User: Which surface of the target, a putative GNAT family acetyltransferase from Bacillales, does this 66-residue minibinder cover?

Target: MANDYFIYHSIPDMDVIGGIVDLHQSIFGISHDLIHKMANKPQLFVIIAMDGKNIIGYKIGYAIDQNKFYSWLGGVDAKYRKHGIATKLMDMQHQYLREEGYKVVRTKTMNKWRGMLLLNIKNGFDVIDTYRDEKGIHKIILEKSLIT

Starting binder: DDDDDSEKSGKFKKAYENNPAAKILMDIFEILRKLDKDSKEYKELNKVYKDLVEFIKPLRDYLFNQ

Predicted starting complex, target first:
Amino acid sequence: MANDYFIYHSIPDMDVIGGIVDLHQSIFGISHDLIHKMANKPQLFVIIAMDGKNIIGYKIGYAIDQNKFYSWLGGVDAKYRKHGIATKLMDMQHQYLREEGYKVVRTKTMNKWRGMLLLNIKNGFDVIDTYRDEKGIHKIILEKSLIT
Amino acid sequence: DDDDDSEKSGKFKKAYENNPAAKILMDIFEILRKLDKDSKEYKELNKVYKDLVEFIKPLRDYLFNQ
């Protein structure tokens, strides 16, 4: 059965945003202040994947500047992985970004999230930097050109 | 795909730092999650939530483009 995908250019209504928060918490164990953070993000762009009324995936980003976009958060329900949902969400985001004239999409992850790291690399992202945060965790910064 | 440790434009960060409307929206969201979705209180506060989201978006995008 084909999943449905929906796009929002602002914080979604309660049913949708509540589902995103809950899914994010189930995957990453944290959802603290997500609404507050989203409200502060310029050119916020949200994509969700749904199976019926259930939110099974999401991808959220915002503008760094007029040419560069930050792919901020993303996740897929564990029961729905390996069905191409993460790739579809990424493709939809990047198509939108090209249409809007962005030249670069940046993202950040860490070694703990190897599946996301590999997905990014397979889809044309390059590692451009790494650094250690105050907790000693290595962060990996990736970028992909949207011009080509 | 981590939390809010991303780099932002310094110009936008200074202009939009500590936006009080964002804090209000978060508080309203948390209250709504605790309310019975069919209650009068939920329905009334949900209208405020929707209005605040619509108010925040244009201001945020305007400040970014300046």
């Amino acid at each position: 059965m084909a999943n449905d995908y929906f796009i929002y250019h602002s914080i979604p209504d309660m049913d949708v945003i509540g589902g995103i928060v809950d899914l994010h918490q189930s995957i990453f164990g944290i959802s603290h202040d997500l609404i507050h953070k989203m409200a502060n993000k310029p050119q916020l762009f949200v994509i969700i994947a749904m199976d019926g009324k259930n939110i099974i995936g999401y991808k959220i980003g915002y503008a760094i500047d007029q040419n560069k976009f930050y792919s901020w958060l993303g996740g897929v329900d564990a029961k729905y992985r390996k069905h191409g949902i993460a790739t579809k969400l990424m493709d939809m985001q990047h198509q939108y970004l090209r249409e809007e004239g962005y030249k670069v999409v940046r993202t950040k992850t860490m070694n703990k999230w190897r599946g996301m790291l590999l997905l990014n690399i397979k889809n044309g992202f390059d590692v451009i930097d790494t650094y250690r945060d105050e907790k000693g965790i290595h962060k990996i910064i990736l970028e992909k050109s949207l011009i080509t | 795909d981590d939390d809010d440790d991303s780099e932002k434009s310094g110009k936008f960060k200074k202009a939009y730092e500590n936006n009080p409307a964002a804090k209000i929206l978060m508080d309203i969201f948390e209250i709504l999650r605790k309310l019975d979705k069919d209650s009068k209180e939920y329905k009334e506060l949900n209208k405020v939530y929707k209005d605040l989201v619509e108010f925040i978006k244009p201001l945020r995008d305007y400040l970014f483009n300046q």

Expert: Its three helices cover the target's helices around Met14 and Ile35, the neighboring loops and a strand around Ile64. All structures and binding effects here are computed, and none has been tested experimentally. Each candidate is made from the template, the best design so far, and mutations always refer to the binder.

User: What does Asp2Asn do?

Expert: Predicted binding is unchanged, so the template stays. This loop residue only grazes target Trp72 and Leu73, and the neutral asparagine adds just a brush with target Lys108.

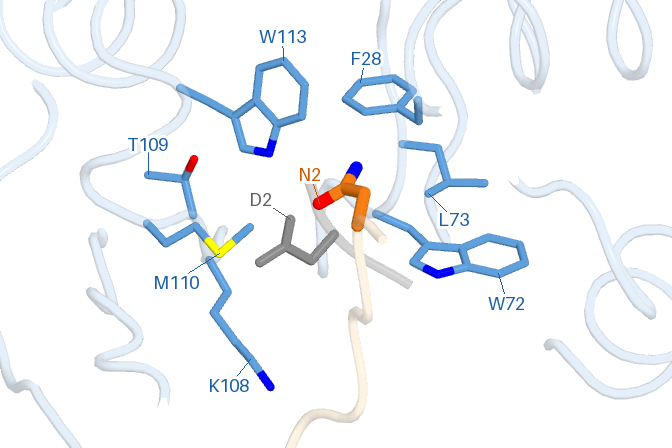
Asp2Asn, with the old side chain gray, the new one orange, and target residues including Trp72, Leu73 and Lys108 blue. The close-ups each come from a single predicted structure, whose polar contacts are dashed; a bond that most other predictions lack is treated as absent in the text.

User: And Lys8Ile, in the first helix?

Expert: It ties in silico and is not kept. Isoleucine removes a positive charge beside target Lys41 and adds contact with target Tyr62, with no evident benefit.

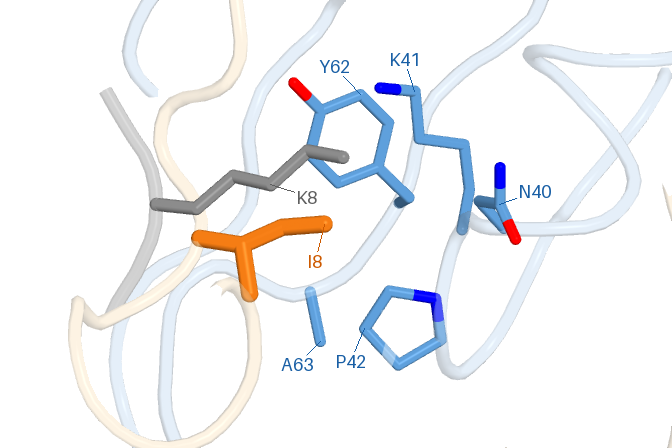
Lys8Ile beside target Lys41 and Tyr62.

User: What about Phe29Val, in the second helix?

Expert: Predicted binding is sharply reduced. The phenylalanine ring sits among target Met14, Ile17, Gly18, Val21 and Ile35. With valine the binder has no reliable modeled placement, probably because so short a side chain cannot fill this hydrophobic pocket.

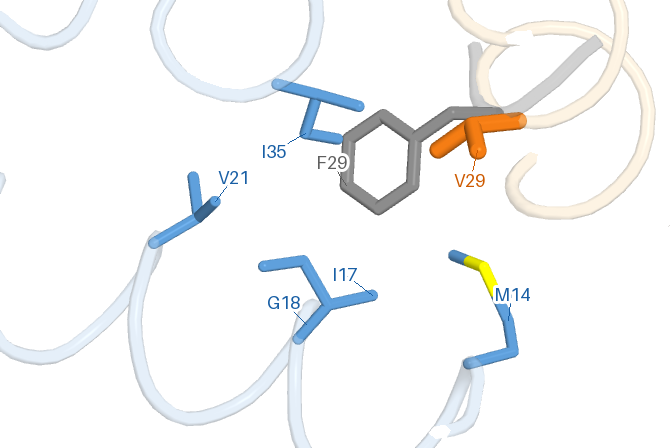
Phe29Val among target Met14, Ile17, Gly18, Val21 and Ile35.

User: How does Ser9Leu/Tyr16Met fare?

Expert: It comes out ahead in the prediction and becomes the template. In the first helix, Ser9 barely reaches target Ile64, whereas leucine rests on target Pro42, a sensible nonpolar pairing. Met16 meets target Asn40, as tyrosine does. The binder also shifts: its Ser6 gains a hydrogen bond to the target's Ile64 backbone, while its Glu7 loses a salt bridge to target Arg106. Neither mutation can be credited alone.

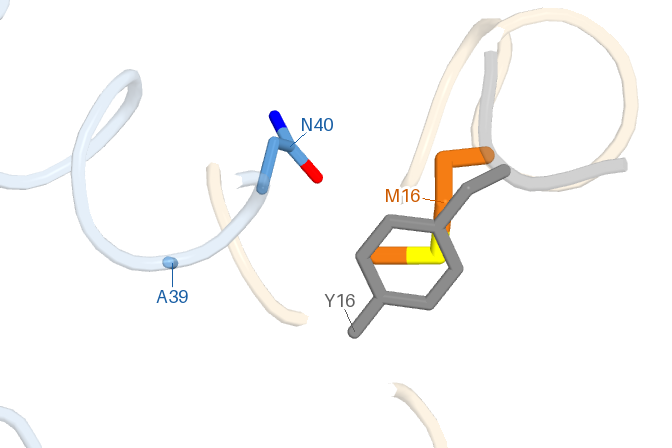
Tyr16Met beside target Ala39 and Asn40.

User: And Phe64Trp, in the third helix?

Expert: Predicted binding is improved, and the mutation is carried forward. Both rings lie against target Pro42, Gln43, Ala63, Ile64 and Asp65, so the larger indole may simply cover the same patch more fully.

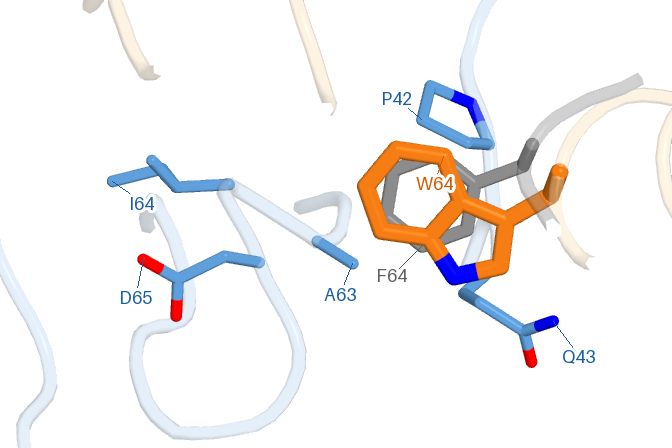
Phe64Trp against target Pro42, Gln43 and Ala63 through Asp65.

User: What happens with Ser6Asp?

Expert: The candidate underperforms in silico. This loop position loses its hydrogen bond to the target's Ile64 backbone and brings a negative charge near target Asp65. Either could account for the setback.

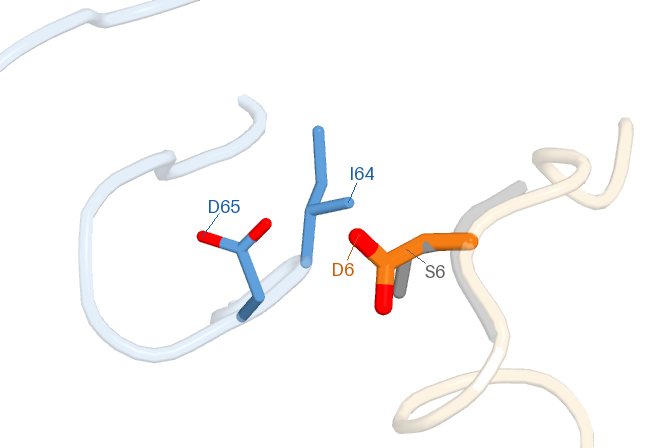
Ser6Asp beside target Ile64 and Asp65.

User: And Trp64Leu?

Expert: It falls far behind in the prediction. Tryptophan spans the target's Pro42 loop and Ile64 strand, but leucine leaves the binder's position uncertain. Together with the phenylalanine result, this suggests the patch needs a broad aromatic face.

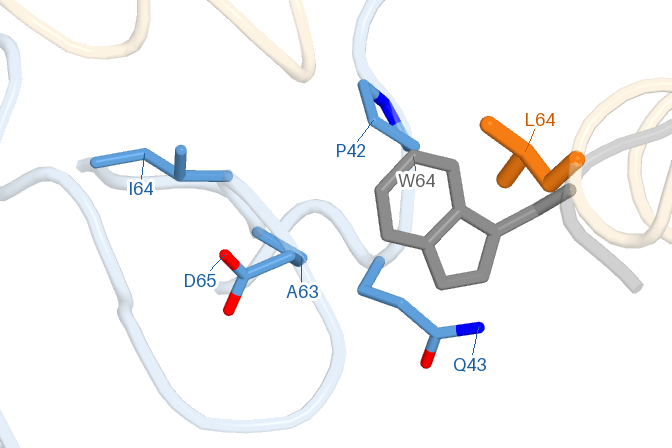
Trp64Leu laid onto the template's pose, near target Pro42, Gln43 and Ile64.

User: What does Leu25Tyr/Asn46Arg do?

Expert: It greatly reduces predicted binding. Position 25, in the second helix, trades target Ile35 for Ala39. In the third helix, position 46 goes from grazing target Met14 to forming a salt bridge with target Asp13. Binder Phe12 and Met16 both lose target Asn40. The bulky tyrosine may disturb the fit, but the two effects cannot be separated.

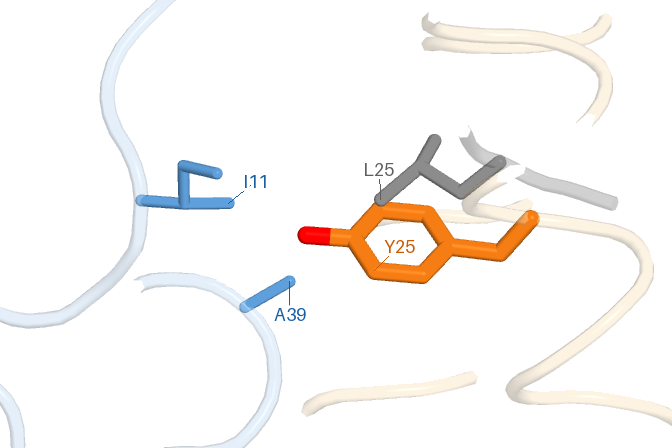
Leu25Tyr near target Ile11 and Ala39, with the old binder laid onto the new pose.

User: How about Asp5Leu, in the opening loop?

Expert: The prediction is about level, and the template stays. Leucine lies against target Ile64 and Tyr70, where aspartate only skims Ile64. Losses nearby, including binder Asp1's backbone hydrogen bond to target Tyr70, may cancel that gain.

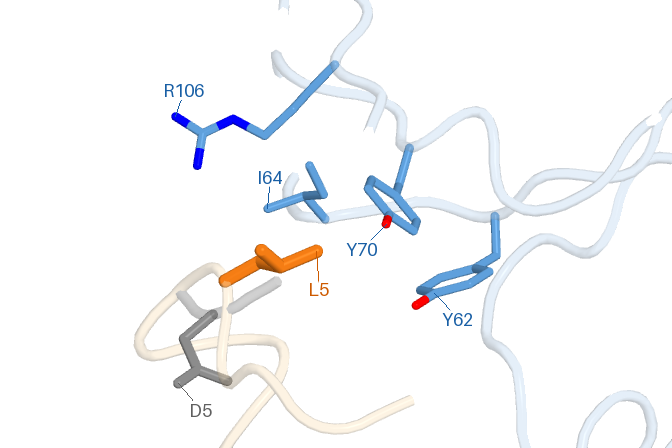
Asp5Leu near target Tyr62, Ile64 and Tyr70.

User: And Phe12Tyr/Phe29His?

Expert: This pair underperforms badly in silico, with no dependable pose. In the template, Phe12 covers target Asn40, Lys41 and Pro42, and Phe29 fills the hydrophobic pocket. A smaller, polar histidine plausibly suits that pocket poorly, though the tyrosine may contribute.

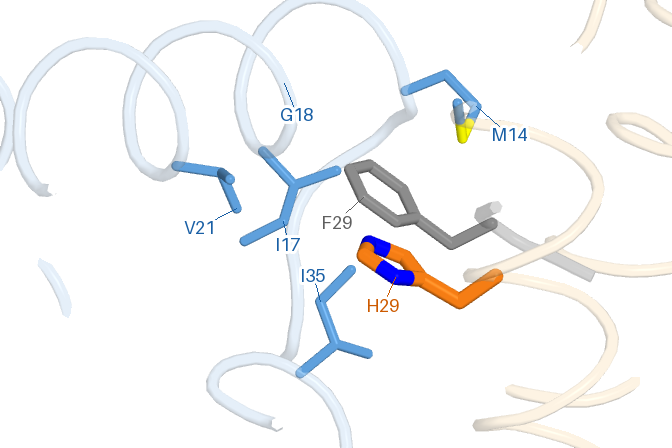
Phe29His laid onto the template's pose, among target Met14, Ile17, Val21 and Ile35.

User: What comes of Asp4Val/Tyr49Leu?

Expert: Predicted binding is reduced. Loop position 4, previously without a steady partner, reaches target Tyr70. In the third helix, Leu49 keeps target Met14 but loses tyrosine's contact with target Asp13 and its hydrogen bond to the target's Pro12 backbone. The opening loop also sheds contacts, so either mutation could be responsible.

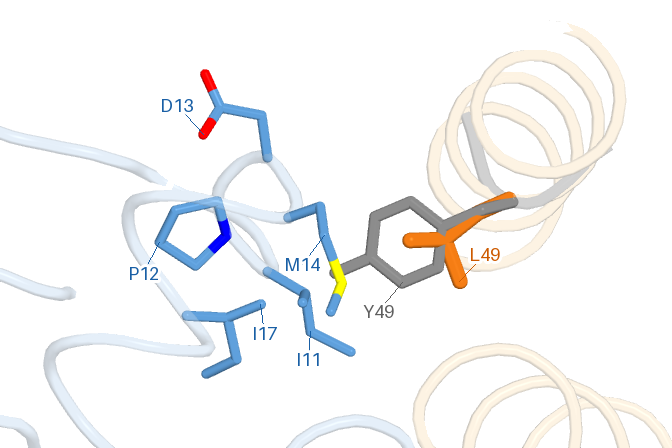
Tyr49Leu beside target Pro12, Asp13 and Met14.

User: And Tyr49Asp by itself?

Expert: It comes out behind in the prediction. Aspartate hydrogen bonds to the target backbone at Met14 instead of Pro12, but sits near the like-charged target Asp13. Tyrosine probably fits better because it offers both a ring and an uncharged hydrogen bond donor.

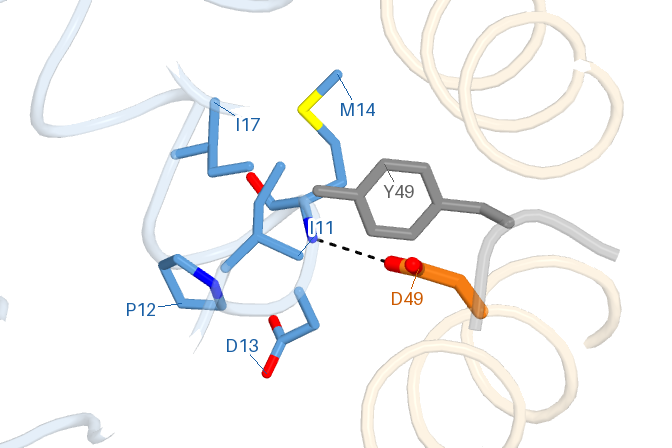
Tyr49Asp beside target Pro12, Asp13 and Met14.

User: What about Asp5Ala/Lys57Asn?

Expert: Predicted binding holds steady, and neither is kept. Position 5 still only skims target Ile64. In the third helix, Lys57 lies along target His9 and Ser10, while asparagine hardly reaches Ser10, so that contact seems dispensable.

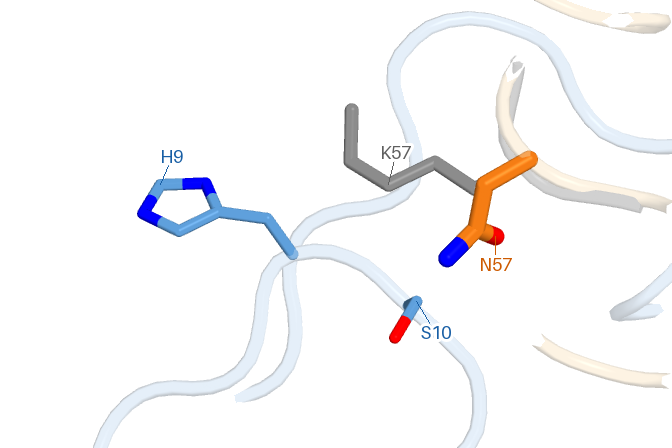
Lys57Asn near target His9 and Ser10.

User: How does Leu32Phe do?

Expert: It trails the template in silico. Either side chain meets target Met14 from the second helix, but binder Leu25 loses target Ile35 and binder Arg33 loses target Met14. Despite new hydrogen bonds elsewhere, the larger ring may unsettle its neighbors.

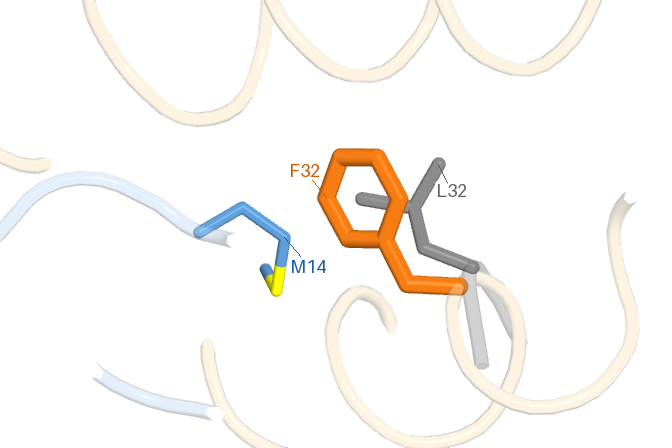
Leu32Phe against target Met14.

User: And Arg33Gln, next door?

Expert: Predicted binding drops. Arginine leans on target Met14 and forms a salt bridge with target Asp22. The shorter, neutral glutamine loses the bridge and most of the Met14 contact.

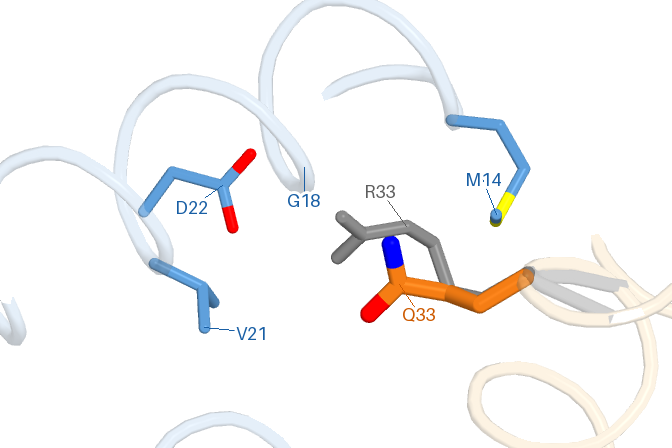
Arg33Gln near target Met14 and Asp22.

User: What about Arg33Tyr?

Expert: That also comes out behind in the prediction. Tyrosine touches target Asp22 and hydrogen bonds to it, but gives up target Met14. Both replacements suggest that a neutral polar group cannot match arginine's charge and flexible reach.

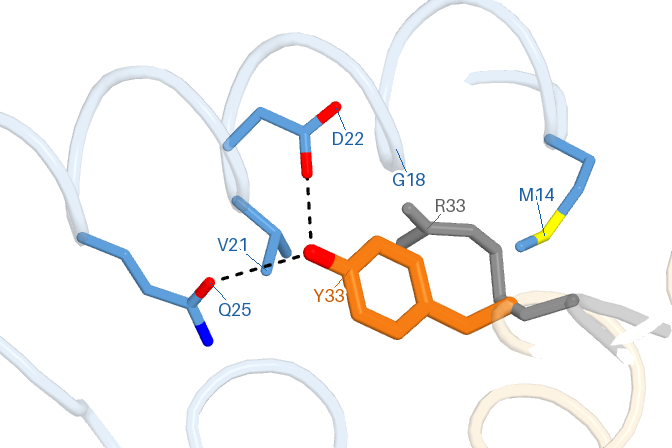
Arg33Tyr near target Met14, Asp22 and Gln25.

User: And Phe29Met?

Expert: The candidate underperforms by a wide margin in silico. Methionine retains target Met14 and Ile35 but misses Ile17, Gly18 and Val21. As with valine, being hydrophobic appears insufficient without the ring's size and shape.

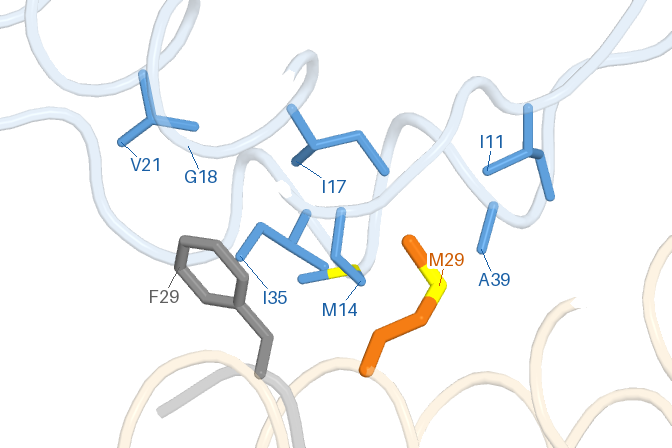
Phe29Met among target Met14, Ile17, Gly18, Val21 and Ile35.

User: What does Lys23Asn change?

Expert: Predicted binding is essentially the same, so the template stays. This second-helix position goes from brushing target His36 to hydrogen bonding with it, and the acidic opening loop rearranges its contacts. The new bond brings no evident net gain.

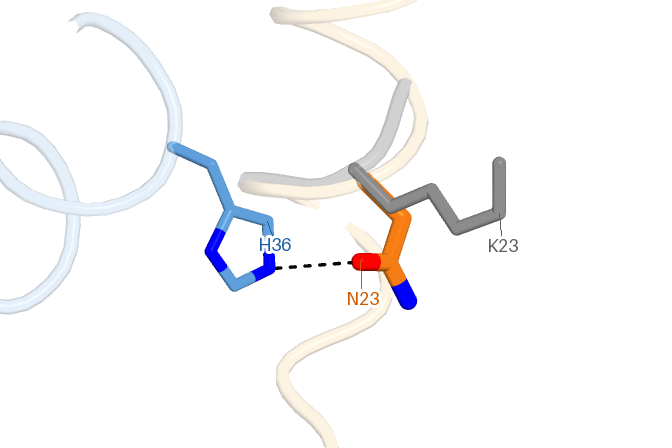
Lys23Asn beside target His36.

User: And Ala22Pro?

Expert: It outperforms the template in silico and replaces it. Alanine touches target His36, whereas proline nestles against target Ala39 and Asn40. Binder Asp2 gains a backbone hydrogen bond to target Lys108, while binder Asn19 loses a hydrogen bond to target Asn40. Proline is often tolerated near the start of a helix, and here it may add nonpolar contact while stiffening the second helix's opening turn.

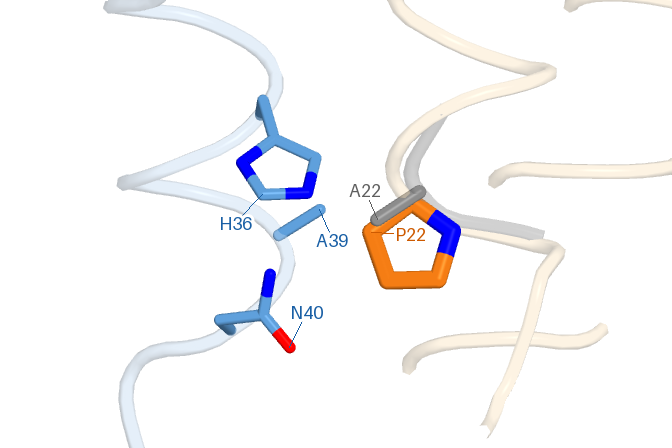
Ala22Pro near target His36, Ala39 and Asn40.

User: Which design is best overall?

Expert: The one carrying Ser9Leu/Tyr16Met/Ala22Pro/Phe64Trp. It is far ahead of the starting binder in the prediction, with a confidently modeled interface.

Final binder: DDDDDSEKLGKFKKAMENNPAPKILMDIFEILRKLDKDSKEYKELNKVYKDLVEFIKPLRDYLWNQ

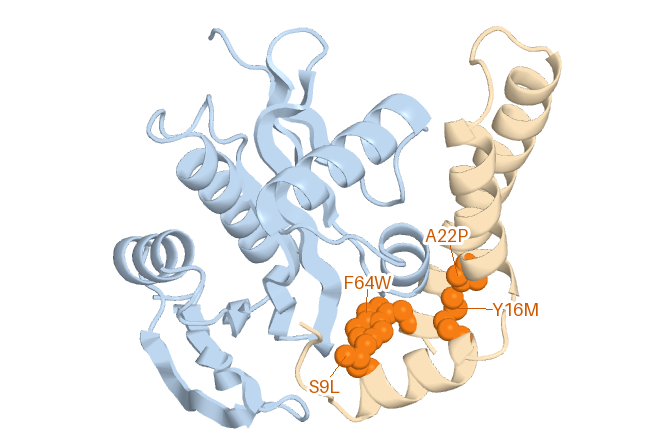
The final complex, with the target pale blue, the binder pale orange and side chains that differ from the start as orange spheres.

User: What does this target want from a binder?

Expert: Above all, the predictions favor two aromatic anchors: Phe29 in the pocket between the target's Met14 and Ile35 helices, and a large ring at position 64, preferably tryptophan, across target Pro42 and Ile64. Around them, they favor Arg33 opposite target Asp22, with Tyr49 and Ser6 donating hydrogen bonds to the target backbone. Pro22 and the Leu9/Met16 pair suit the target's stretch from Ala39 to Pro42.

They disfavor smaller anchors, acidic side chains beside target Asp13 or Asp65, phenylalanine in place of Leu32, and the Tyr25/Arg46 combination. The mutations tried at binder positions 2, 5, 8, 23 and 57 make little predicted difference, even when they add a contact.